Researcher: The only cysteine of our target, a MarR-family transcriptional regulator from Hyphomicrobiales, lies in a mostly helical site facing an 82-residue minibinder.

The target sequence is: MADDELPRVDQQVCFALYSTLHAVNKVYAPLLEPLGLTYPQYLVMLVLWEADDITVKAIGERVYLDSGTLTPLLKRLEASGLLARARDPKDERQVRVSLTQKGGDMRASAKTIPGEIARAMGRSPEDLKAVRKELRRIRNALLGKREKPDKPPKAGSRLDPG

The starting binder is: MTPLARFQAQLEFFLRIDRRMLRRLEAERAAGGSGRTEHDIAFTEWMIAQLRQLIRRVRARRRAEANGEDPAAIRYPDVVFP

Folding the sequences together gives this model.
Amino acid sequence: MADDELPRVDQQVCFALYSTLHAVNKVYAPLLEPLGLTYPQYLVMLVLWEADDITVKAIGERVYLDSGTLTPLLKRLEASGLLARARDPKDERQVRVSLTQKGGDMRASAKTIPGEIARAMGRSPEDLKAVRKELRRIRNALLGKREKPDKPPKAGSRLDPG
Amino acid sequence: MTPLARFQAQLEFFLRIDRRMLRRLEAERAAGGSGRTEHDIAFTEWMIAQLRQLIRRVRARRRAEANGEDPAAIRYPDVVFP
Repeated sequence: MADDELPRVDQQVCFALYSTLHAVNKVYAPLLEPLGLTYPQYLVMLVLWEADDITVKAIGERVYLDSGTLTPLLKRLEASGLLARARDPKDERQVRVSLTQKGGDMRASAKTIPGEIARAMGRSPEDLKAVRKELRRIRNALLGKREKPDKPPKAGSRLDPG
Repeated sequence: MTPLARFQAQLEFFLRIDRRMLRRLEAERAAGGSGRTEHDIAFTEWMIAQLRQLIRRVRARRRAEANGEDPAAIRYPDVVFP
């Protein structure tokens, strides 16, 4: 009988995810301030520390944003001396992004952040890995993607129909 | 309401909240702000971009379902950049 009622706000998974992400920003902000990075800039740096010299398109696929949204963020990072942008010589429609020495060196200064986030969440790094994996499964189900290894799927993802 | 329509409505609600929050943060910055104000603006703009992206994908999937198309074959224009 209770299944016919609208869920309360505290019972909605989507609101729990949304409010949790806003709370996480409060933890990241003081950790990133000494590096001069905002949270979205930090995500871009994480991608580049993992795989340098890639296209704006490849970065956008990793962080789920189009180039129009991503370009102002990249320009700010370039102005800070952390990366350089250049046309791809093999396809001038593409822009490639590479770390500067300063941007590469910053990786060492960021080493403590994952541990600080784990501490703030009251979880071990292993627990957070499991949470991240489950959140990825939920996101893929909502967007209609099949469960796959940690590799971006091609365009054309779907959500499960109701 | 279908589950996909419900999901879209929830995303649109969050988008309205974050747009209102961004306006408040921008007023705070204009009034002098703090070091935290810039971080909160950047995060809120990021959230708005993520919500817009998700809403576009949900809308595309809903249109494909209404037209009888295979949702797995949808090419999302936002992930194909120059």

How are its variants compared?

Modeller: Each step makes substitutions in the current lead, the best binder so far, and is compared with it. All structures and effects on binding are computed, not measured.

Researcher: Binder Phe14, in helix 1, rests against target Cys14, Phe15 and Tyr18. What does p.Phe14Asp do?

Modeller: Predicted affinity is far lower, and no reliable binding pose emerges. A short, charged side chain probably cannot replace a ring on this hydrophobic patch. The starting design remains the lead.

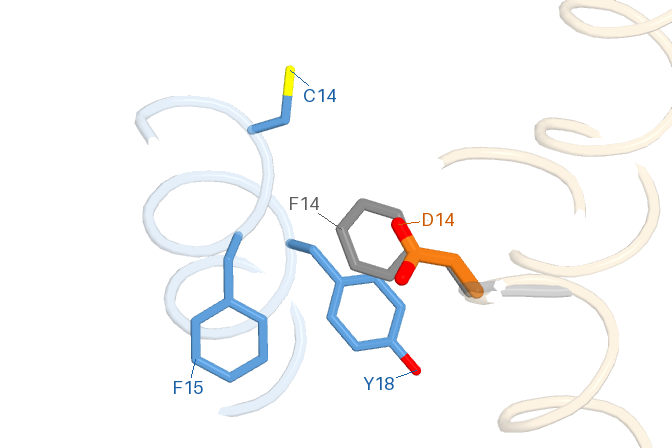
The p.Phe14Asp variant is overlaid on the earlier pose, with the old side chain gray, the new one orange, and target Cys14, Phe15 and Tyr18 blue. The close-ups each come from a single predicted structure, whose polar contacts are dashed; some don't hold up in repeat predictions, and the text doesn't count them.

Researcher: What about p.Ala72Leu, at a loop position with no consistent target contact?

Modeller: Predicted binding is essentially unchanged. The pose shifts, but leucine finds no steady partner either, and it is not kept.

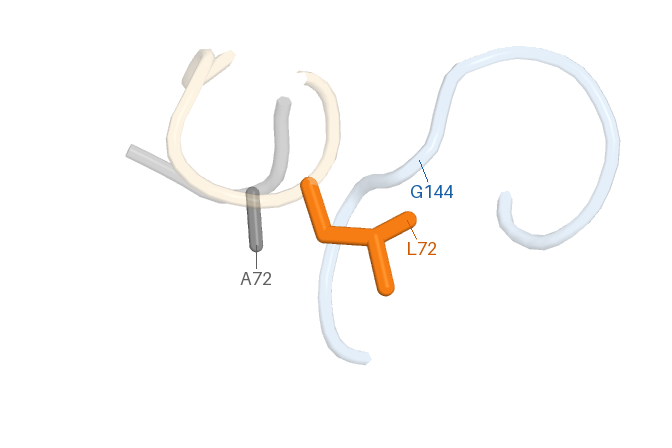
Binder p.Ala72Leu appears near target Gly144, with the old binder overlaid on the new pose.

Researcher: In helix 2, binder His39 lies against target Ala29 and Glu33. How does p.His39Tyr fare?

Modeller: It is predicted to bind far better and becomes the current lead. In a shifted pose, tyrosine hydrogen-bonds to the target's Asn25 side chain and the backbone of Asn25 and Ala29, while also contacting Leu32 and Thr38. Its longer reach probably lets it combine ring packing with polar anchoring.

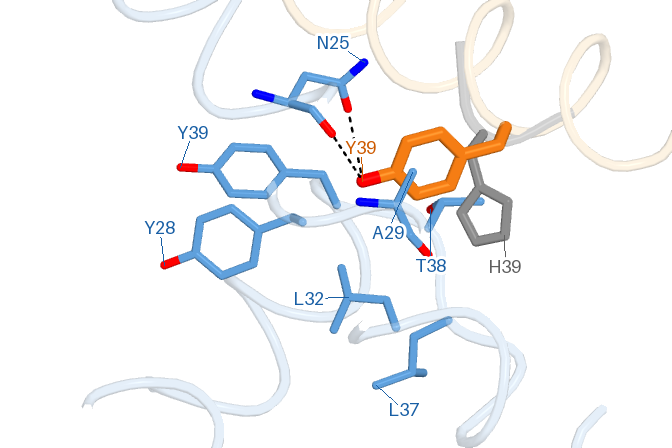
Binder p.His39Tyr is shown among target Asn25, Ala29, Leu32 and Thr38.

Researcher: The next step combines p.Gln10His, p.Ala42Leu and p.Ala49Tyr. Binder Gln10 meets target Gln11 and Cys14, Ala42 meets target Thr38, and Ala49 grazes target Leu65 and Thr69.

Modeller: The combination underperforms badly in silico and is dropped. It cannot be placed with confidence. Larger side chains may crowd the interface, but no single substitution can be blamed.

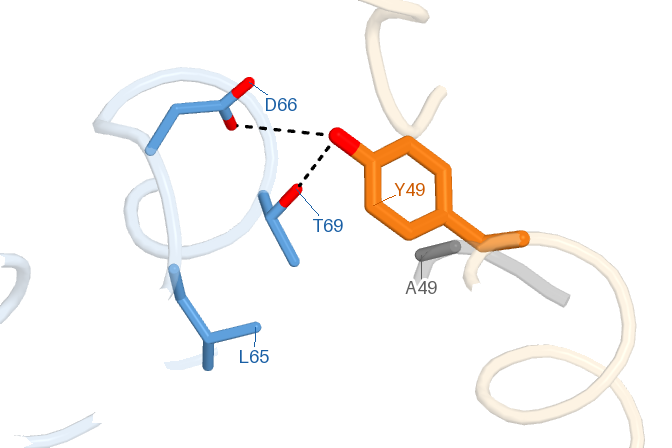
Binder p.Ala49Tyr is shown beside target Leu65, Asp66 and Thr69.

Researcher: And p.Ala42Glu alone, replacing that helix 2 alanine against target Thr38?

Modeller: Predicted affinity is higher, making this the current lead. The pose adjusts, and glutamate hydrogen-bonds to target Thr38 and Gln41, touches Leu73 and forms a salt bridge with Arg76. An acid seems well matched to polar partners that alanine could not engage.

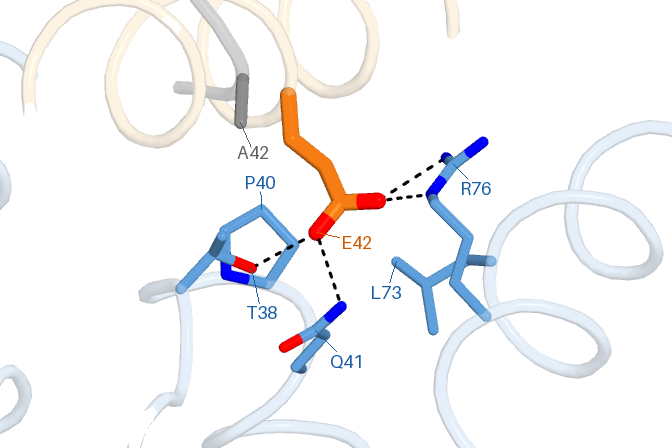
Target Thr38, Gln41, Leu73 and Arg76 surround binder p.Ala42Glu.

Researcher: Next door, binder Phe43 nestles among target Leu21, His22, Asn25, Tyr39 and Pro40. What follows from p.Phe43Glu?

Modeller: Predicted binding is sharply reduced, with no dependable pose. The likely cost is losing broad ring packing while burying a charge. Phenylalanine stays.

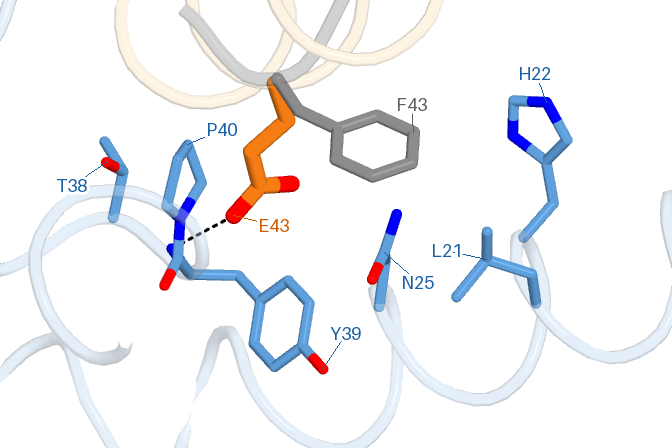
Binder p.Phe43Glu is shown with target Leu21, His22, Asn25, Tyr39 and Pro40.

Researcher: Take p.Tyr39Ser, p.Phe43Ala and p.Gln53Ser together. Both binder rings pack around target Asn25, while binder Gln53 only brushes target Tyr64.

Modeller: That is a far poorer predicted binder, so the lead stands. Binder Ser39 and Ala43 scarcely reach the target, and binder Asp40 loses its hydrogen bond to target Asn25. Ser53 gains one to the target's Tyr64 backbone, apparently too little to offset the missing rings.

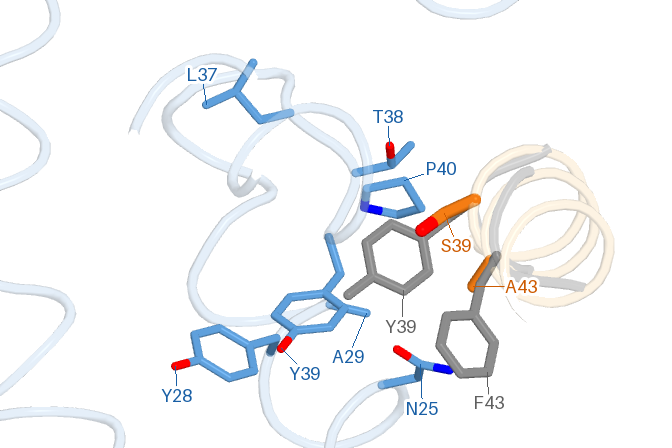
Binder p.Tyr39Ser and p.Phe43Ala appear with target Asn25, Ala29, Thr38 and Pro40.

Researcher: Binder Phe81 sits in a loop without a steady target partner. Does p.Phe81Asp matter?

Modeller: Predicted affinity is about the same. Although the pose moves, aspartate makes no lasting contact either, and it is not carried forward.

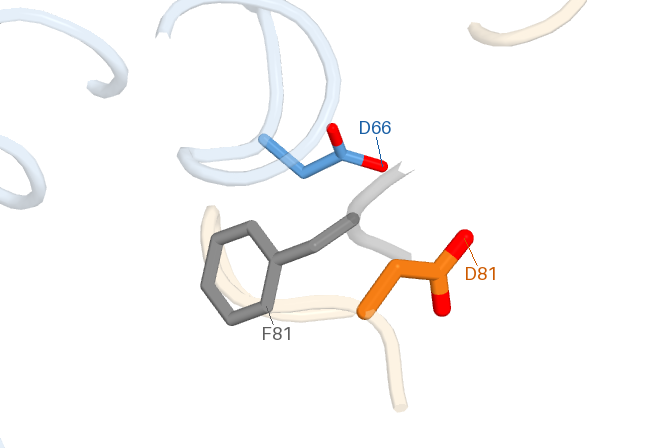
Binder p.Phe81Asp appears near target Asp66, with the old binder overlaid on the new pose.

Researcher: Binder Asp18, in helix 1, hydrogen-bonds to target Tyr18 and His22. What happens with p.Asp18Glu?

Modeller: The two perform alike in silico, so aspartate stays. Glutamate makes the same hydrogen bonds, suggesting there is room for a longer acid.

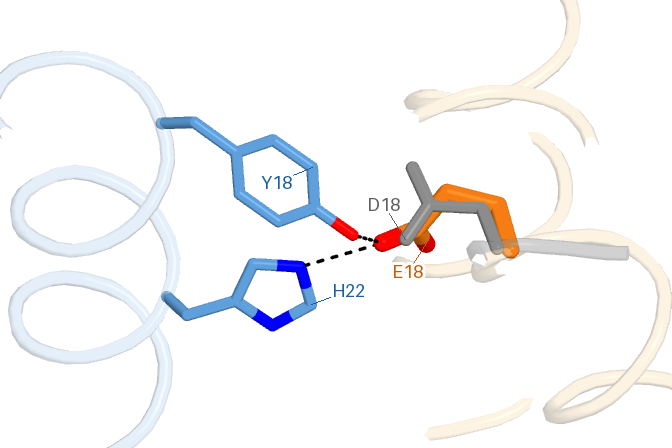
Binder p.Asp18Glu faces target Tyr18 and His22.

Researcher: And p.Asp18Ile, at that same hydrogen-bonding position?

Modeller: It is predicted to bind far worse and is set aside. Isoleucine still leans on target Tyr18, but both hydrogen bonds vanish and the pose shifts. Taken with the glutamate result, this suggests that packing alone is insufficient here.

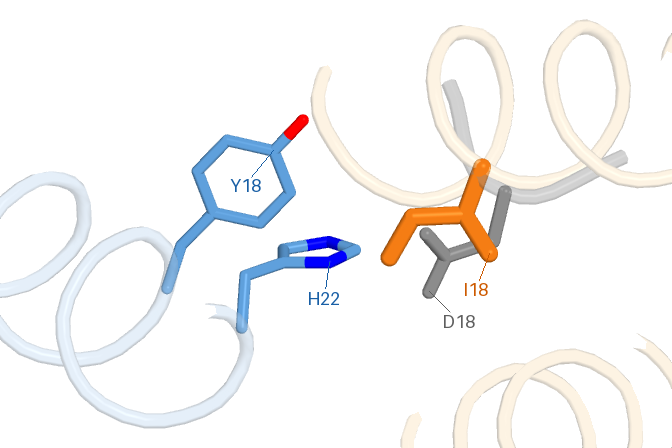
Binder p.Asp18Ile faces target Tyr18 and His22.

Researcher: Now consider p.Glu42Asp, p.Met47Thr and p.Arg61Ile in helix 2. Glu42 engages target Thr38, Gln41, Leu73 and Arg76, and Met47 contacts target Tyr18 and Leu21. Arg61 touches target Leu143 and hydrogen-bonds to the Leu142 backbone.

Modeller: Predicted binding is reduced, and none is kept. Aspartate retains target Thr38 and Arg76 but loses Gln41 and Leu73. Threonine hardly reaches target Leu21, and isoleucine gives up the backbone bond. Shorter reach may explain the result, though the individual effects cannot be separated.

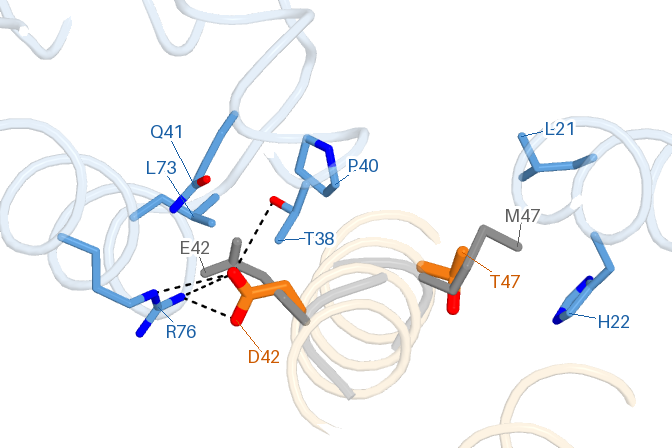
Binder p.Glu42Asp and p.Met47Thr appear with target Leu21, Thr38, Gln41, Leu73 and Arg76.

Researcher: What of p.Ile17Leu, p.Asp40Ser and p.Asp78Asn? Binder Ile17 grazes target Tyr18, Asp40 hydrogen-bonds to target Asn25, and Asp78, in helix 3, has no regular partner.

Modeller: Predicted affinity hardly moves, leaving the lead as it is. Leucine settles against target Tyr18, serine loses the hydrogen bond, and asparagine stays unengaged. Either that bond matters little or the added packing compensates.

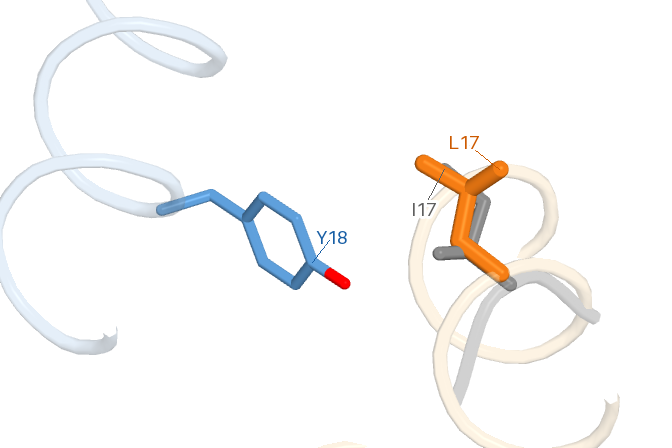
Binder p.Ile17Leu is shown beside target Tyr18.

Researcher: Another step joins p.Leu4Phe, p.Phe7Tyr and p.Phe43Lys. Binder Leu4 brushes target Leu142, Phe7 contacts target Cys14 and Leu142, and Phe43 occupies the patch around target Leu21 and Tyr39.

Modeller: Predicted affinity is much lower, no convincing pose is found, and the set is discarded. Lysine in place of the packed ring is a plausible cause, given the glutamate result there, but the other substitutions may contribute.

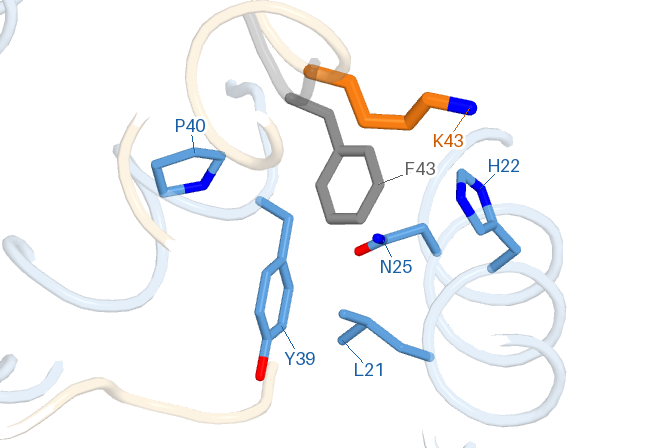
Binder p.Phe43Lys is shown among target Leu21, His22, Asn25, Tyr39 and Pro40.

Researcher: How about p.Phe7His, p.Arg56Thr and p.Phe81His? Binder Phe7 has those same contacts, Arg56 just reaches target Asp66, and Phe81 has no steady partner.

Modeller: This variant underperforms in silico and is not kept. Binder His7 and Thr56 hold no stable contact, His81 only skims target Glu61, and binder Gln10 leaves target Cys14 as the pose moves. Looser packing around the cysteine may be responsible, though nothing isolates it.

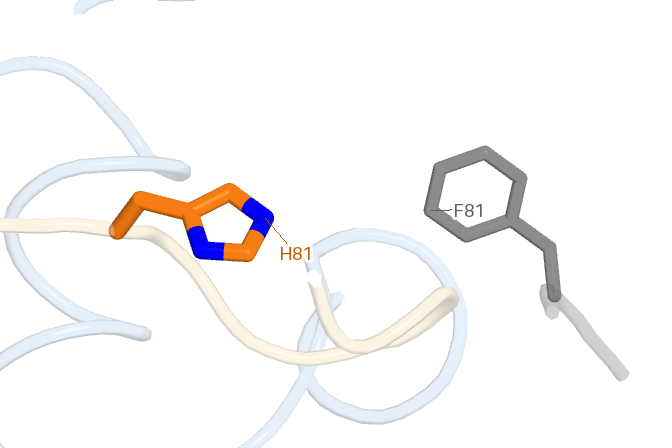
Binder p.Phe81His is shown with the old binder overlaid on the new pose and no target residue close enough to draw.

Researcher: Then come p.Trp46Met, p.Arg57Phe and p.Pro77Asn. Binder Trp46, in helix 2, contacts target Pro40, Leu43, Val63, Leu65, Leu70 and Leu73. Binder Arg57 and Pro77 make no consistent contact.

Modeller: Predicted binding is improved, and all three enter the current lead. Met46 fits against target Tyr39, Pro40 and Leu65, Phe57 meets target Leu143, and Asn77 lightly touches target Glu61 and Lys145. In the shifted pose, binder Gln53 hydrogen-bonds to the target's Tyr64 backbone. Flexible methionine may let the helix settle while phenylalanine adds hydrophobic contact, but the credit belongs to the set.

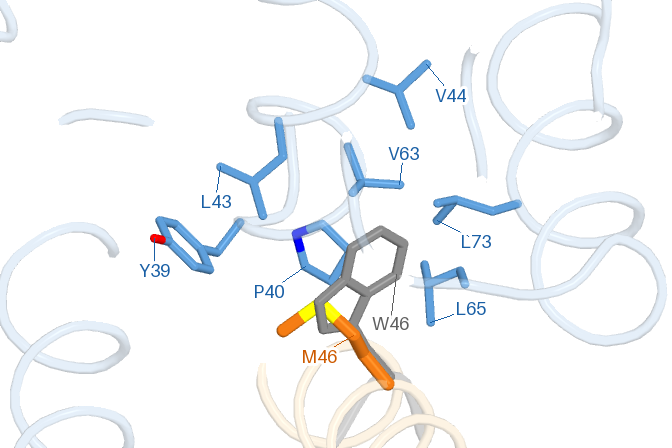
Binder p.Trp46Met appears among target Tyr39, Pro40, Leu43, Val63, Leu65 and Leu73.

Researcher: With binder Phe57 now against target Leu143, what does p.Phe57Leu do?

Modeller: It is predicted to bind about equally well. Leucine keeps that contact, so an aromatic ring seems unnecessary. The lead retains phenylalanine.

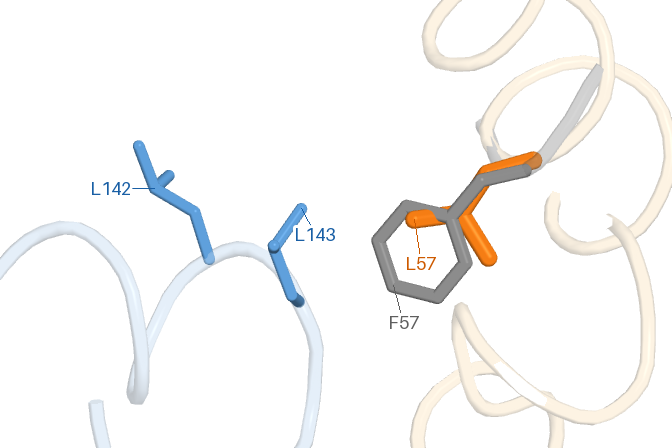
Binder p.Phe57Leu is shown beside target Leu142 and Leu143.

Researcher: Back at binder Phe14, against target Cys14, Phe15 and Tyr18, how does p.Phe14Met compare?

Modeller: Predicted binding is effectively unchanged, and the lead stays. Methionine covers the same residues. Set beside the aspartate result, this suggests the patch needs hydrophobic bulk, with or without a ring.

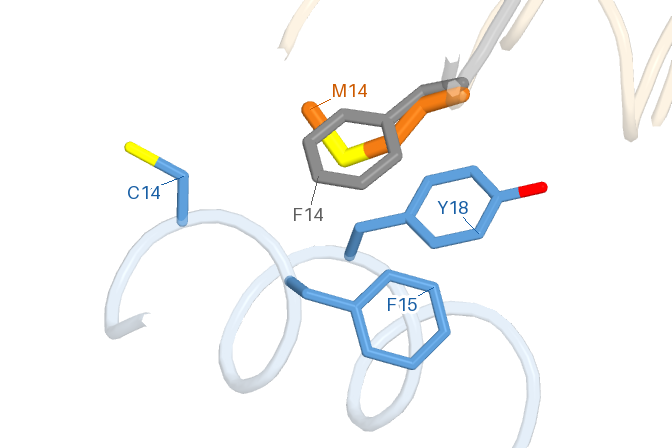
Binder p.Phe14Met faces target Cys14, Phe15 and Tyr18.

Researcher: And p.Arg16Ile, p.Met47Leu and p.Arg56Lys? Binder Arg16 has no steady partner, Met47 contacts target Tyr18 and Leu21, and Arg56 now forms a salt bridge with target Asp66.

Modeller: The result is a comparable predicted binder, and it is not adopted. Leucine keeps methionine's partners and adds target His22, while neither isoleucine nor lysine engages. The salt bridge may be dispensable, or its loss may be masked by the extra packing.

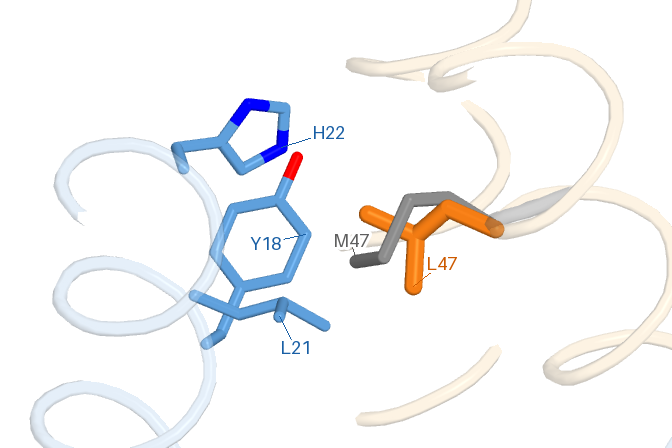
Binder p.Met47Leu is shown with target Tyr18, Leu21 and His22.

Researcher: Which design ranks highest overall?

Modeller: The one carrying p.His39Tyr, p.Ala42Glu, p.Trp46Met, p.Arg57Phe and p.Pro77Asn. Its interface is confidently modelled, and its predicted affinity is far higher than the starting design's.

Its sequence is: MTPLARFQAQLEFFLRIDRRMLRRLEAERAAGGSGRTEYDIEFTEMMIAQLRQLIRFVRARRRAEANGEDPAAIRYNDVVFP

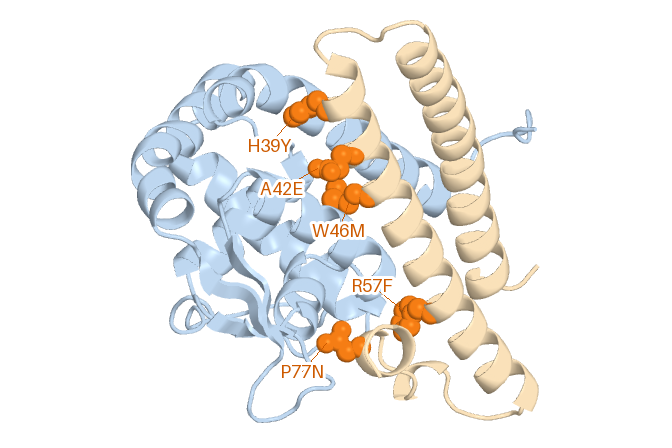
The whole final complex shows the target in pale blue and the binder in pale orange, with side chains that differ from the start as orange spheres.

Researcher: What does this target want from a binder?

Modeller: The predictions favor hydrophobic packing supported by well-placed polar groups. On binder helix 1, that means phenylalanine or methionine at 14, and aspartate or glutamate at 18 to hydrogen-bond with target Tyr18 and His22. On helix 2, they favor tyrosine at 39 reaching target Asn25 and Ala29, glutamate at 42 pairing with target Arg76, and phenylalanine at 43.

Combined substitutions give less certain support for binder Phe7, Met46, methionine or leucine at 47, and a hydrophobic residue at 57, where phenylalanine and leucine perform alike. The single substitutions at binder loop positions 72 and 81 make little predicted difference. The predictions argue against putting charge at binder positions 14 or 43, removing the hydrogen bonds at 18, or shrinking the side chains at 39 and 43 together.